Edits to a minibinder against a Gemmata prohead protease domain

The surface covered by the binder comprised a helix, neighbouring loops and an extended strand at the target's C-terminus, where hydrophobic side chains lay among glutamates. The target was a prohead serine protease domain-containing protein from Gemmata. Nothing was measured: all structures and effects on binding were computed predictions.

Target sequence: MGELFGLVCPFYRAGDAGTEYELADGRFERFAPSAFERTLSRRRDVRCDLLHNGEIRLGYTSDGTVRLWTDAAGLWCSVRLTGAGGAYVRELVAGRTLRGASVSFYPRASRSFTVGGKRVLEHLDVDLVAFSPVASPAYLATTVTVRGAPLEVLEGEML

Starting minibinder, 65 residues: QDDEVYIPNEDLKAEPGDKALFYARDDDGDIYEVIVIVTKLERKDGGWLLYYRIDPNVIPKKITN

A model of the two together, with the target as the first chain:
């Protein structure tokens, strides 16, 4: 049984450009440490999807396949990888095709302000819907890894 | 970066870039058909170290008994 593990959304950290993302309107998006408190405390069901070469559902917090928690760095996940989709994600992450993560959310409370001439959009509270391992994360501070042994090759044939 | 497997068959006919079908087992004991791309071959102990990468465009298929 494999496990997908990673920082799927960082909290803003001064001096780390990977904890913010420049939006098309020039504002720098970032997440406050409070951003996921409501999602976690109310046990909102959050899913993990693979959005590479189609869409594959990997699991949900509601059934225990997905666990989420926060620390000072941000929102972390653990996903129990089962089935064909799980094996696929494991190999893509192990091979570094999938290198970071992204989140899908509805903003509930955000603020816009300027500091040092830089326009900021900071999310204070979101309804987190889903997250996904991805090849090209918007937040470069995100990370994904897999745990457990690679698949054990039993036999093969050349094609 | 690449995974590897030892193939004891000295007569293996494979080259980098070739595709193979592997039957592979996960930690839970489930068996999958996996399409891989051979990336490198090295002679070892009368057989081969075969280096490979999963074909990123092919989802492994679980085998049910």
């Amino acid at each position: 049984m494999g496990e997908l593990f990673g920082l799927v959304c960082p909290f803003y950290r001064a001096g780390d450009a990977g904890t913010e993302y420049e939006l098309a309107d020039g504002r720098f998006e970032r997440f406050a440490p409070s951003a996921f408190e409501r999602t976690l405390s109310r046990r909102r069901d959050v899913r993990c999807d693979l959005l590479h070469n189609g869409e594959i559902r990997l699991g949900y917090t509601s059934d225990g396949t997905v666990r989420l928690w926060t620390d000072a760095a941000g929102l972390w996940c653990s996903v129990r990888l089962t089935g064909a989709g799980g094996a696929y994600v494991r190999e893509l992450v192990a091979g570094r095709t999938l290198r970071g993560a992204s989140v899908s959310f509805y903003p509930r409370a955000s603020r816009s302000f300027t500091v040092g001439g830089k326009r900021v959009l900071e999310h204070l509270d979101v309804d987190l819907v889903a997250f996904s391992p991805v090849a090209s994360p918007a937040y470069l501070a995100t990370t994904v890894t897999v745990r457990g042994a690679p698949l054990e090759v039993l036999e093969g044939e050349m094609l | 970066q690449d995974d590897e497997v030892y193939i004891p068959n000295e007569d293996l006919k494979a080259e980098p870039g070739d595709k193979a079908l592997f039957y592979a087992r996960d930690d839970d004991g489930d068996i999958y058909e996996v399409i891989v791309i051979v990336t490198k071959l090295e002679r070892k102990d009368g057989g081969w170290l075969l280096y490979y990468r999963i074909d990123p465009n092919v989802i492994p298929k679980k085998i049910t008994n």

The starting binder could not be placed reliably on the target. Each design was made from, and compared with, the best binder so far, called the parent.

Carrying Y to H at position 23 and D to E at position 27, the binder was predicted to bind about like the parent. Neither the strand edit nor the longer acidic loop residue brought a defined binding mode, and the pair was dropped.

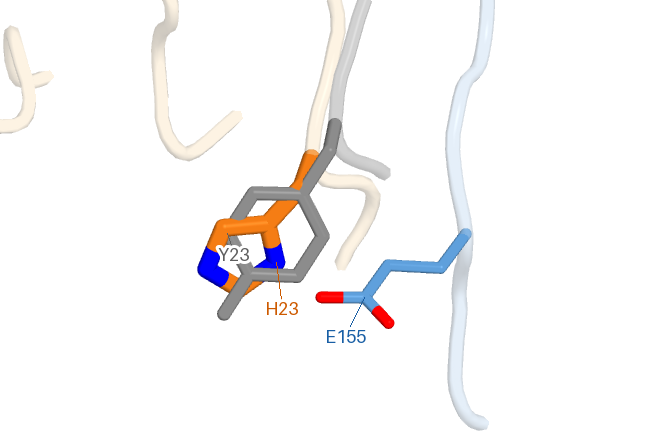
Y to H at position 23 is shown with target E155, with the old side chain gray, the new one orange and target residues blue. Here and below, any dashes link polar atoms that lie close in one sampled model; the text goes by what most predictions agree on, which may be fewer bonds.

The design with F to S at position 22 and R to Y at position 25 was expected to be less able to bind. Its second strand lost a ring at one site and traded a positive charge for a ring at another. With neither complex well defined, contacts could not explain the decline.

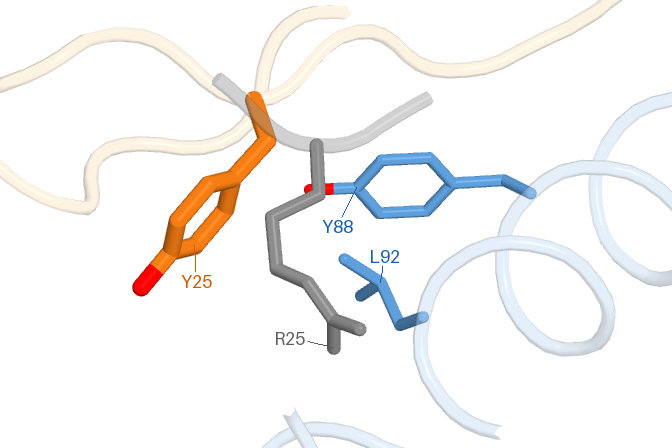
R to Y at position 25 is shown with target Y88 and L92, the old binder laid onto the new pose.

In terms of predicted binding, A to L at position 20, D to M at position 28 and P to S at position 60 made the binder inferior to the parent. Added hydrophobic bulk and a less constrained loop left its placement uncertain.

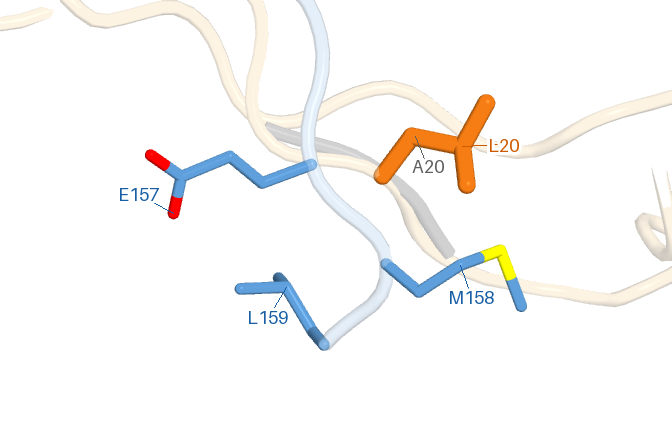
A to L at position 20 is shown with target E157, M158 and L159, the old binder laid onto the new pose.

The binder bearing F to D at position 22 and I to M at position 59 was modelled as sticking worse than the parent. Again no reliable complex emerged. Both polar replacements of binder F22 had accompanied losses, hinting that its ring was useful, though neither was tested alone.

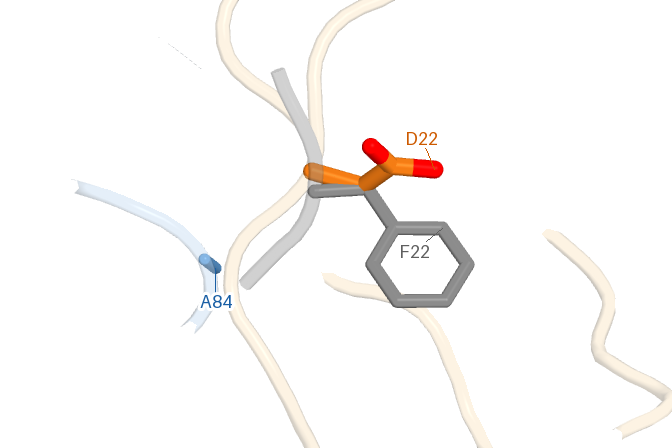
F to D at position 22 is shown with target A84, the old binder laid onto the new pose.

Together, Y to H at position 23, A to M at position 24 and I to P at position 59 pushed predicted binding sharply upward, giving a new parent with a defined interface. Binder H23 formed backbone hydrogen bonds with target L154 and E155, as paired β-strands do, and also lay against E155 and made a further hydrogen bond to it. Binder M24 reached target L151 and V153, a hydrophobic patch suited to a side chain longer than alanine, while the ring of binder P59 rested on target Y88. No edit could be credited alone, and H23 had earlier brought no gain alongside E27.

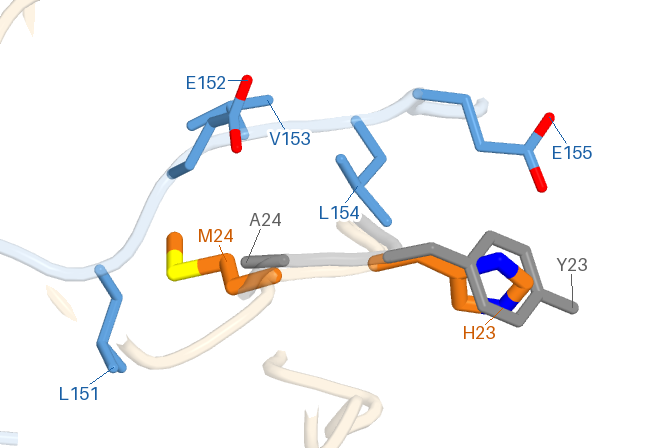
Y to H at position 23 and A to M at position 24 are shown with target L151 through E155.

Following D to E at position 27 and Y to W at position 52, the target was predicted to be bound better than by the parent, and both edits were carried forward. Binder E27 kept the hydrogen bond that D27 had made to the backbone of target M1. Binder Y52 had touched target V153, whereas W52 also reached target E91. The larger ring plausibly helped by spanning strand and helix, although its effect was not isolated.

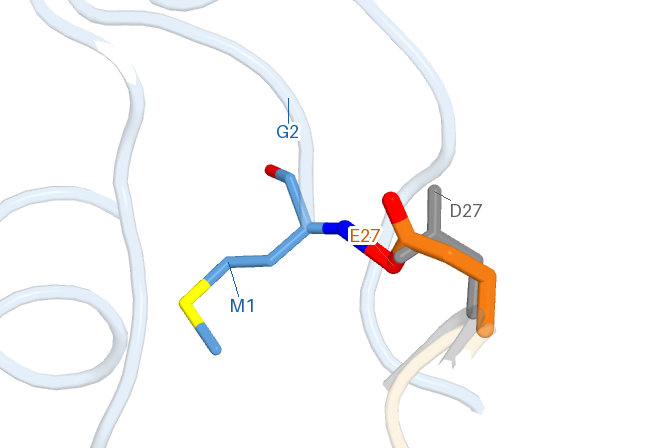
D to E at position 27 is shown with target M1 and G2.

Carrying D to G at position 3, A to V at position 20 and L to F at position 21, the binder was computed to bind far worse than the parent and lost its defined placement. Binder D3 had sat near the like charge of target E91, binder A20 against target M158, and binder L21 against target L159 while pairing with the backbone of target E157. Bulkier strand residues may have outweighed any relief from repulsion.

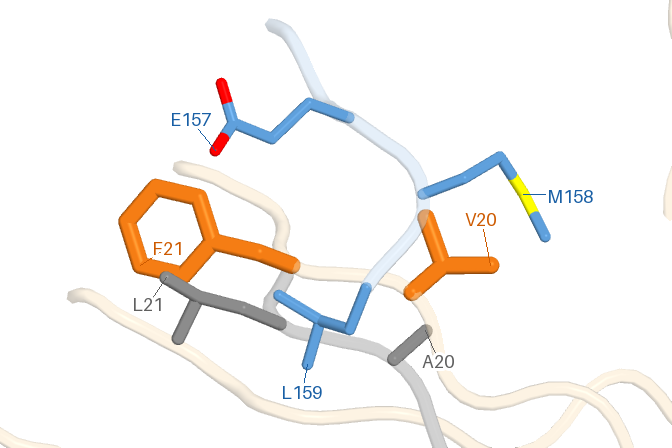
L to F at position 21 and A to V at position 20 are shown with target E157, M158 and L159.

The design with V to I at position 5, A to Y at position 20 and I to Y at position 54 was predicted to be far less able to bind. In the parent, V5 met target V153, A20 met target M158, and I54 nestled among target Y88, E91 and L92. Every edit enlarged a side chain already in contact, so crowding might explain why no dependable complex remained.

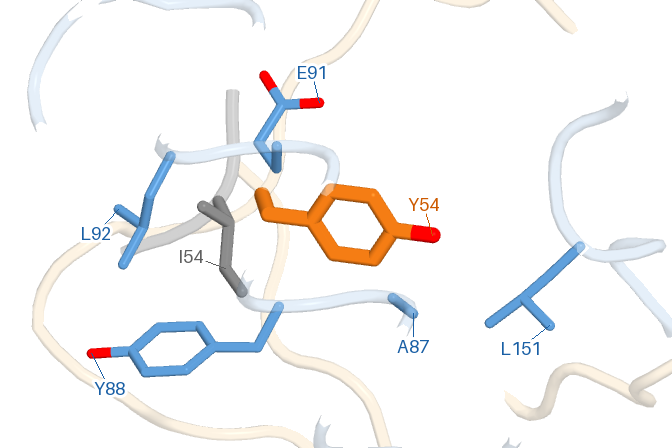
I to Y at position 54 is shown with target A87, Y88, E91, L92 and L151.

In terms of modelled binding, K to I at position 19, D to F at position 26 and N to S at position 57 made the binder far inferior to the parent. The backbones of binder K19 and N57 had hydrogen-bonded to target L159 and N53, respectively, and binder D26 had leaned on target M1. The variant could not be positioned with confidence, leaving the cause unresolved.

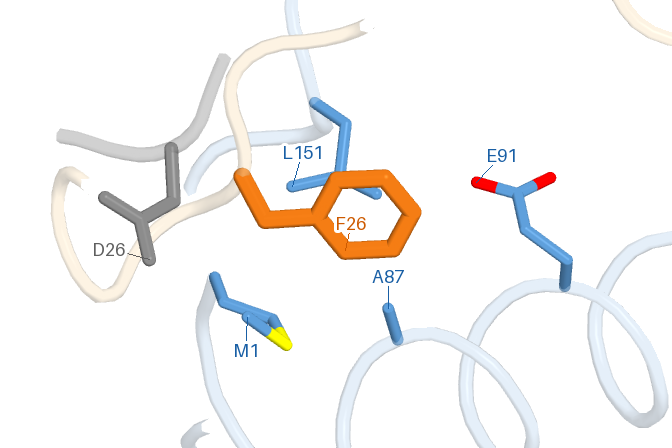
D to F at position 26 is shown with target M1, A87, E91 and L151, the variant laid onto the earlier design's pose.

The binder bearing D to E at position 3, L to R at position 12 and L to M at position 21 was expected to stick about as well as the parent, which was retained. Binder E3 reached target A94 but stayed near the negative target E91, and binder R12 lay against target M158, which L12 had only grazed. Flexible, hydrophobic M21 preserved the leucine's contacts with target E157 and L159. Binder W52 lost touch with target V153, perhaps offsetting the additions.

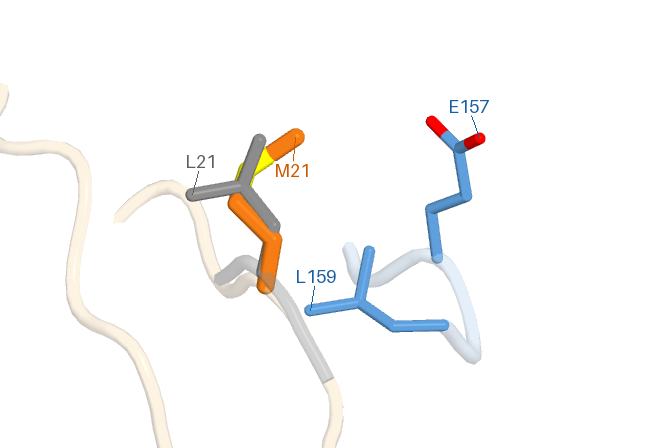
L to M at position 21 is shown with target E157 and L159.

In essence, K to R at position 19 and V to R at position 58 left predicted binding where it was, and neither was kept. Binder R19 retained the backbone bond to target L159, which did not involve the side chain. Binder position 58 stayed peripheral, brushing target N53 and Y88 as valine and only Y88 as arginine.

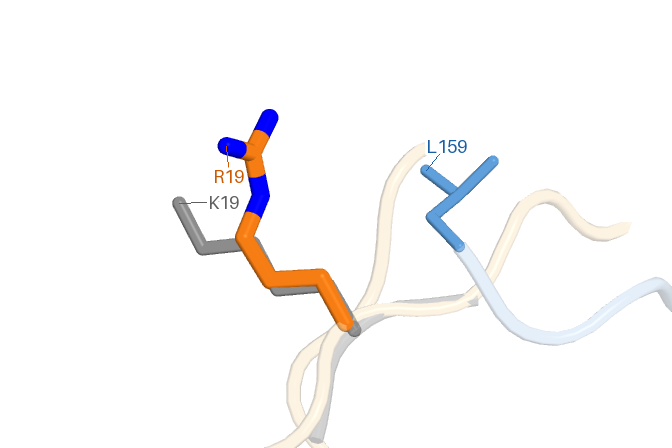
K to R at position 19 is shown with target L159.

Carrying I to P at position 35 and V to T at position 38, the binder was predicted to bind worse than the parent. Binder P35 lost the isoleucine's contact with target L159, while T38, like V38, only skimmed target M158. Proline lacks a backbone amide hydrogen and may also have disturbed the binder's third strand.

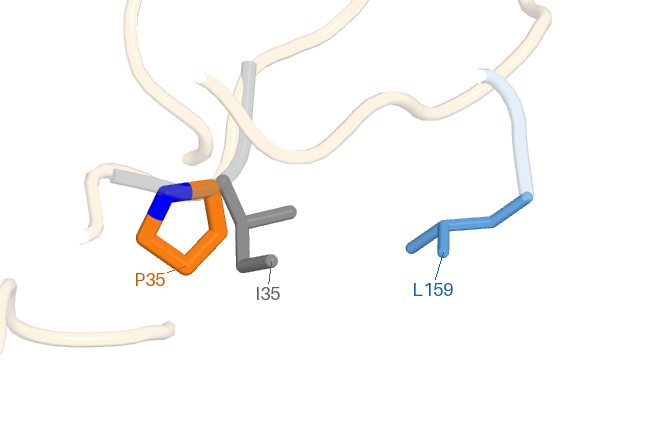
I to P at position 35 is shown with target L159.

The design with D to T at position 18, K to I at position 19 and I to V at position 35 was expected to be much less able to bind. Binder T18 still met target M158 and I19 still paired with target L159, but the shorter V35 no longer held L159. Farther away, binder P56 and N57 lost their backbone hydrogen bonds to target H52 and N53, suggesting a disturbance beyond the edited sites.

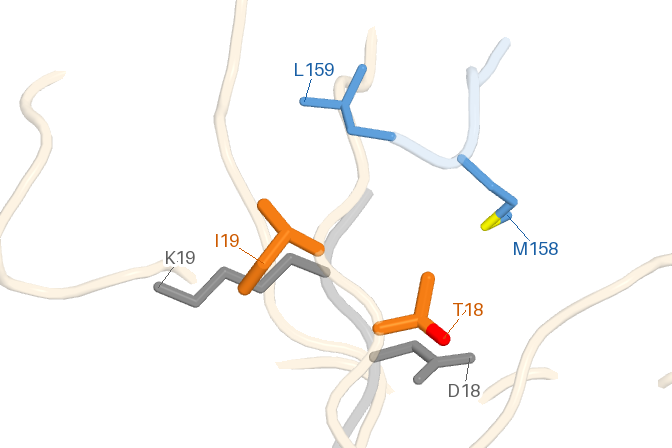
K to I at position 19 and D to T at position 18 are shown with target M158 and L159.

In terms of computed binding, L to I at position 21 and Y to W at position 32 made the binder far inferior to the parent, with no trustworthy placement. Binder L21 had lain along target E157 and L159, and binder Y32 had fitted against target M1, G83, A84 and A87. Tryptophan may have been too large there, or isoleucine's branching awkward in the paired strand.

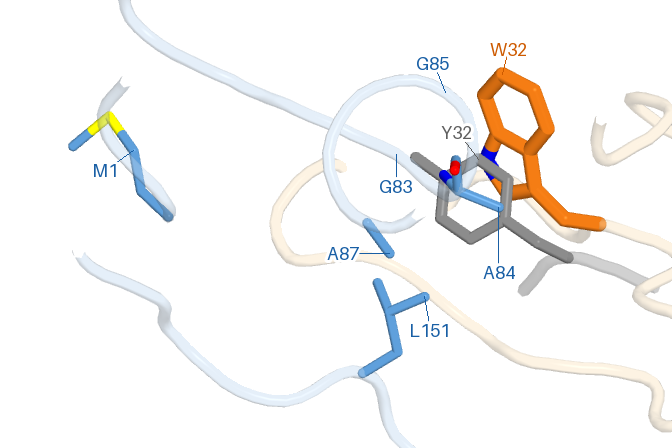
Y to W at position 32 is shown with target M1, G83, A84, G85, A87 and L151.

The binder bearing R to S at position 25, E to K at position 27 and P to G at position 59 was predicted to stick far worse than the parent. Binder R25 had formed a salt bridge and backbone pairing with target E152 while lying across target L154. Serine could not supply that charge, lysine reversed the charge that had faced the backbone of target M1, and glycine offered target Y88 no ring. Any of these might explain the loss of a defined complex.

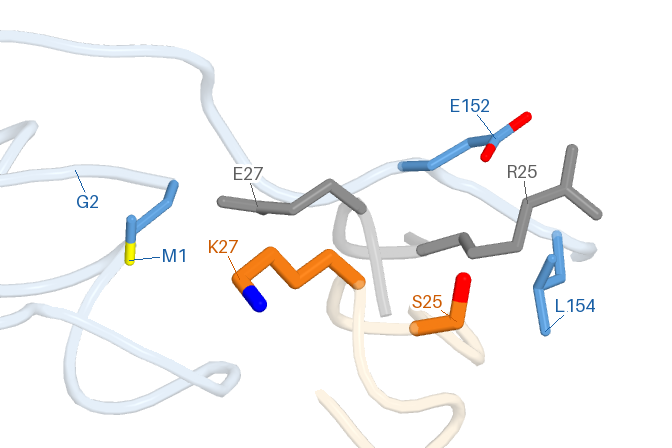
R to S at position 25 and E to K at position 27 are shown with target M1, G2, E152 and L154.

Together, R to F at position 25 and E to D at position 27 pushed modelled binding steeply downward, leaving the placement uncertain. Binder D27 had bonded to target M1 in an earlier parent, so removal of the arginine, with its salt bridge to target E152, was the likelier cause.

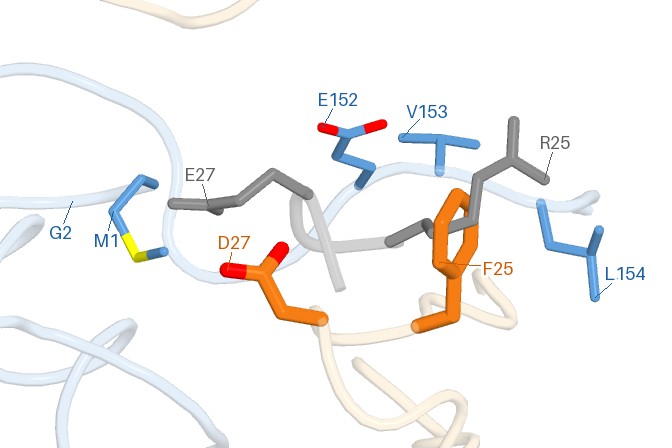
R to F at position 25 and E to D at position 27 are shown with target M1, G2 and E152 through L154.

Following D to W at position 28 and P to K at position 59, the target was expected to be bound far worse than by the parent, and no clear binding mode survived. Binder D28 had made no lasting contact, whereas P59 had rested on target Y88. This second large loss without P59 suggested that its compact, rigid ring mattered, although other edits accompanied both replacements.

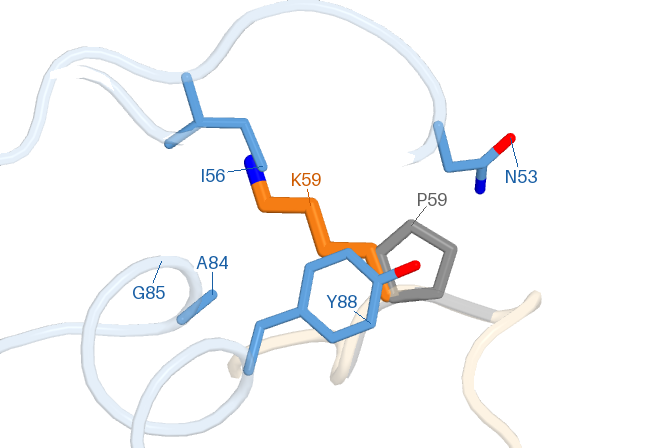
P to K at position 59 is shown with target N53, I56, A84, G85 and Y88, the variant laid onto the earlier design's pose.

Carrying Q to E at position 1 and L to Q at position 21, the binder was predicted to bind worse than the parent. Binder Q1 had only grazed target A94 and R96, whereas E1 formed a salt bridge with R96. Binder Q21 kept the contacts with target E157 and L159. Contacts alone thus did not explain the decline, though a polar amide probably suited L159 less than leucine had.

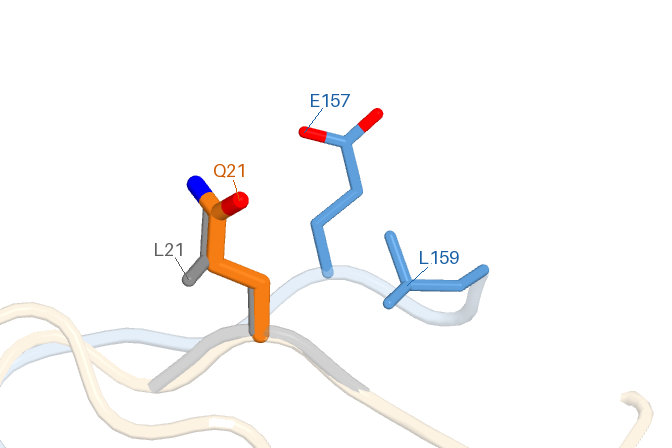
L to Q at position 21 is shown with target E157 and L159.

The best design overall was the sixth, which carried H23, M24, E27, W52 and P59 and was predicted to bind far better than the starting binder.

Final sequence: QDDEVYIPNEDLKAEPGDKALFHMRDEDGDIYEVIVIVTKLERKDGGWLLYWRIDPNVPPKKITN

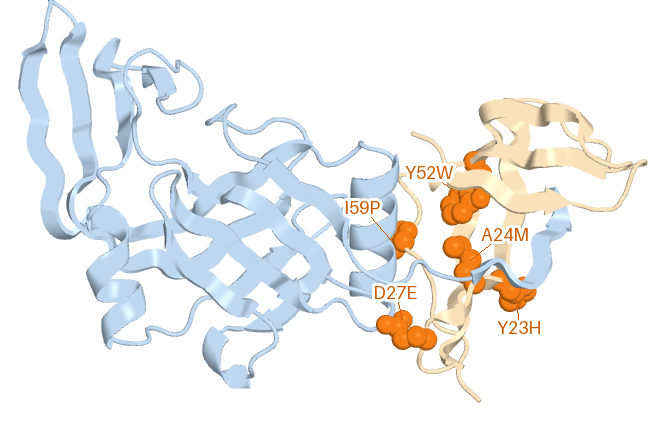
The final complex is shown with the target pale blue, the binder pale orange and side chains differing from the start as orange spheres.

The predictions favored a binder strand that paired through positions 19, 21, 23 and 25 with the backbone of the target's C-terminal stretch, E152 to L159. Along that binder strand they favored lysine or arginine at 19, a small residue at 20, leucine or methionine at 21, phenylalanine at 22, histidine at 23 beside target E155, methionine at 24 against target L151 and V153, and arginine at 25 opposite target E152. Binder Y32, W52, I54, P59 and P60 covered the target helix with rings and hydrophobic side chains, while an acidic binder residue at 27 met target M1 and binder I35 met target L159.

Since edits always came in groups, these preferences remained inferences. The predictions disfavored designs that added bulk at binder positions 20, 32 or 54, placed an aromatic, β-branched or polar residue at 21, put isoleucine at 19, or replaced F22, R25, I35 or P59.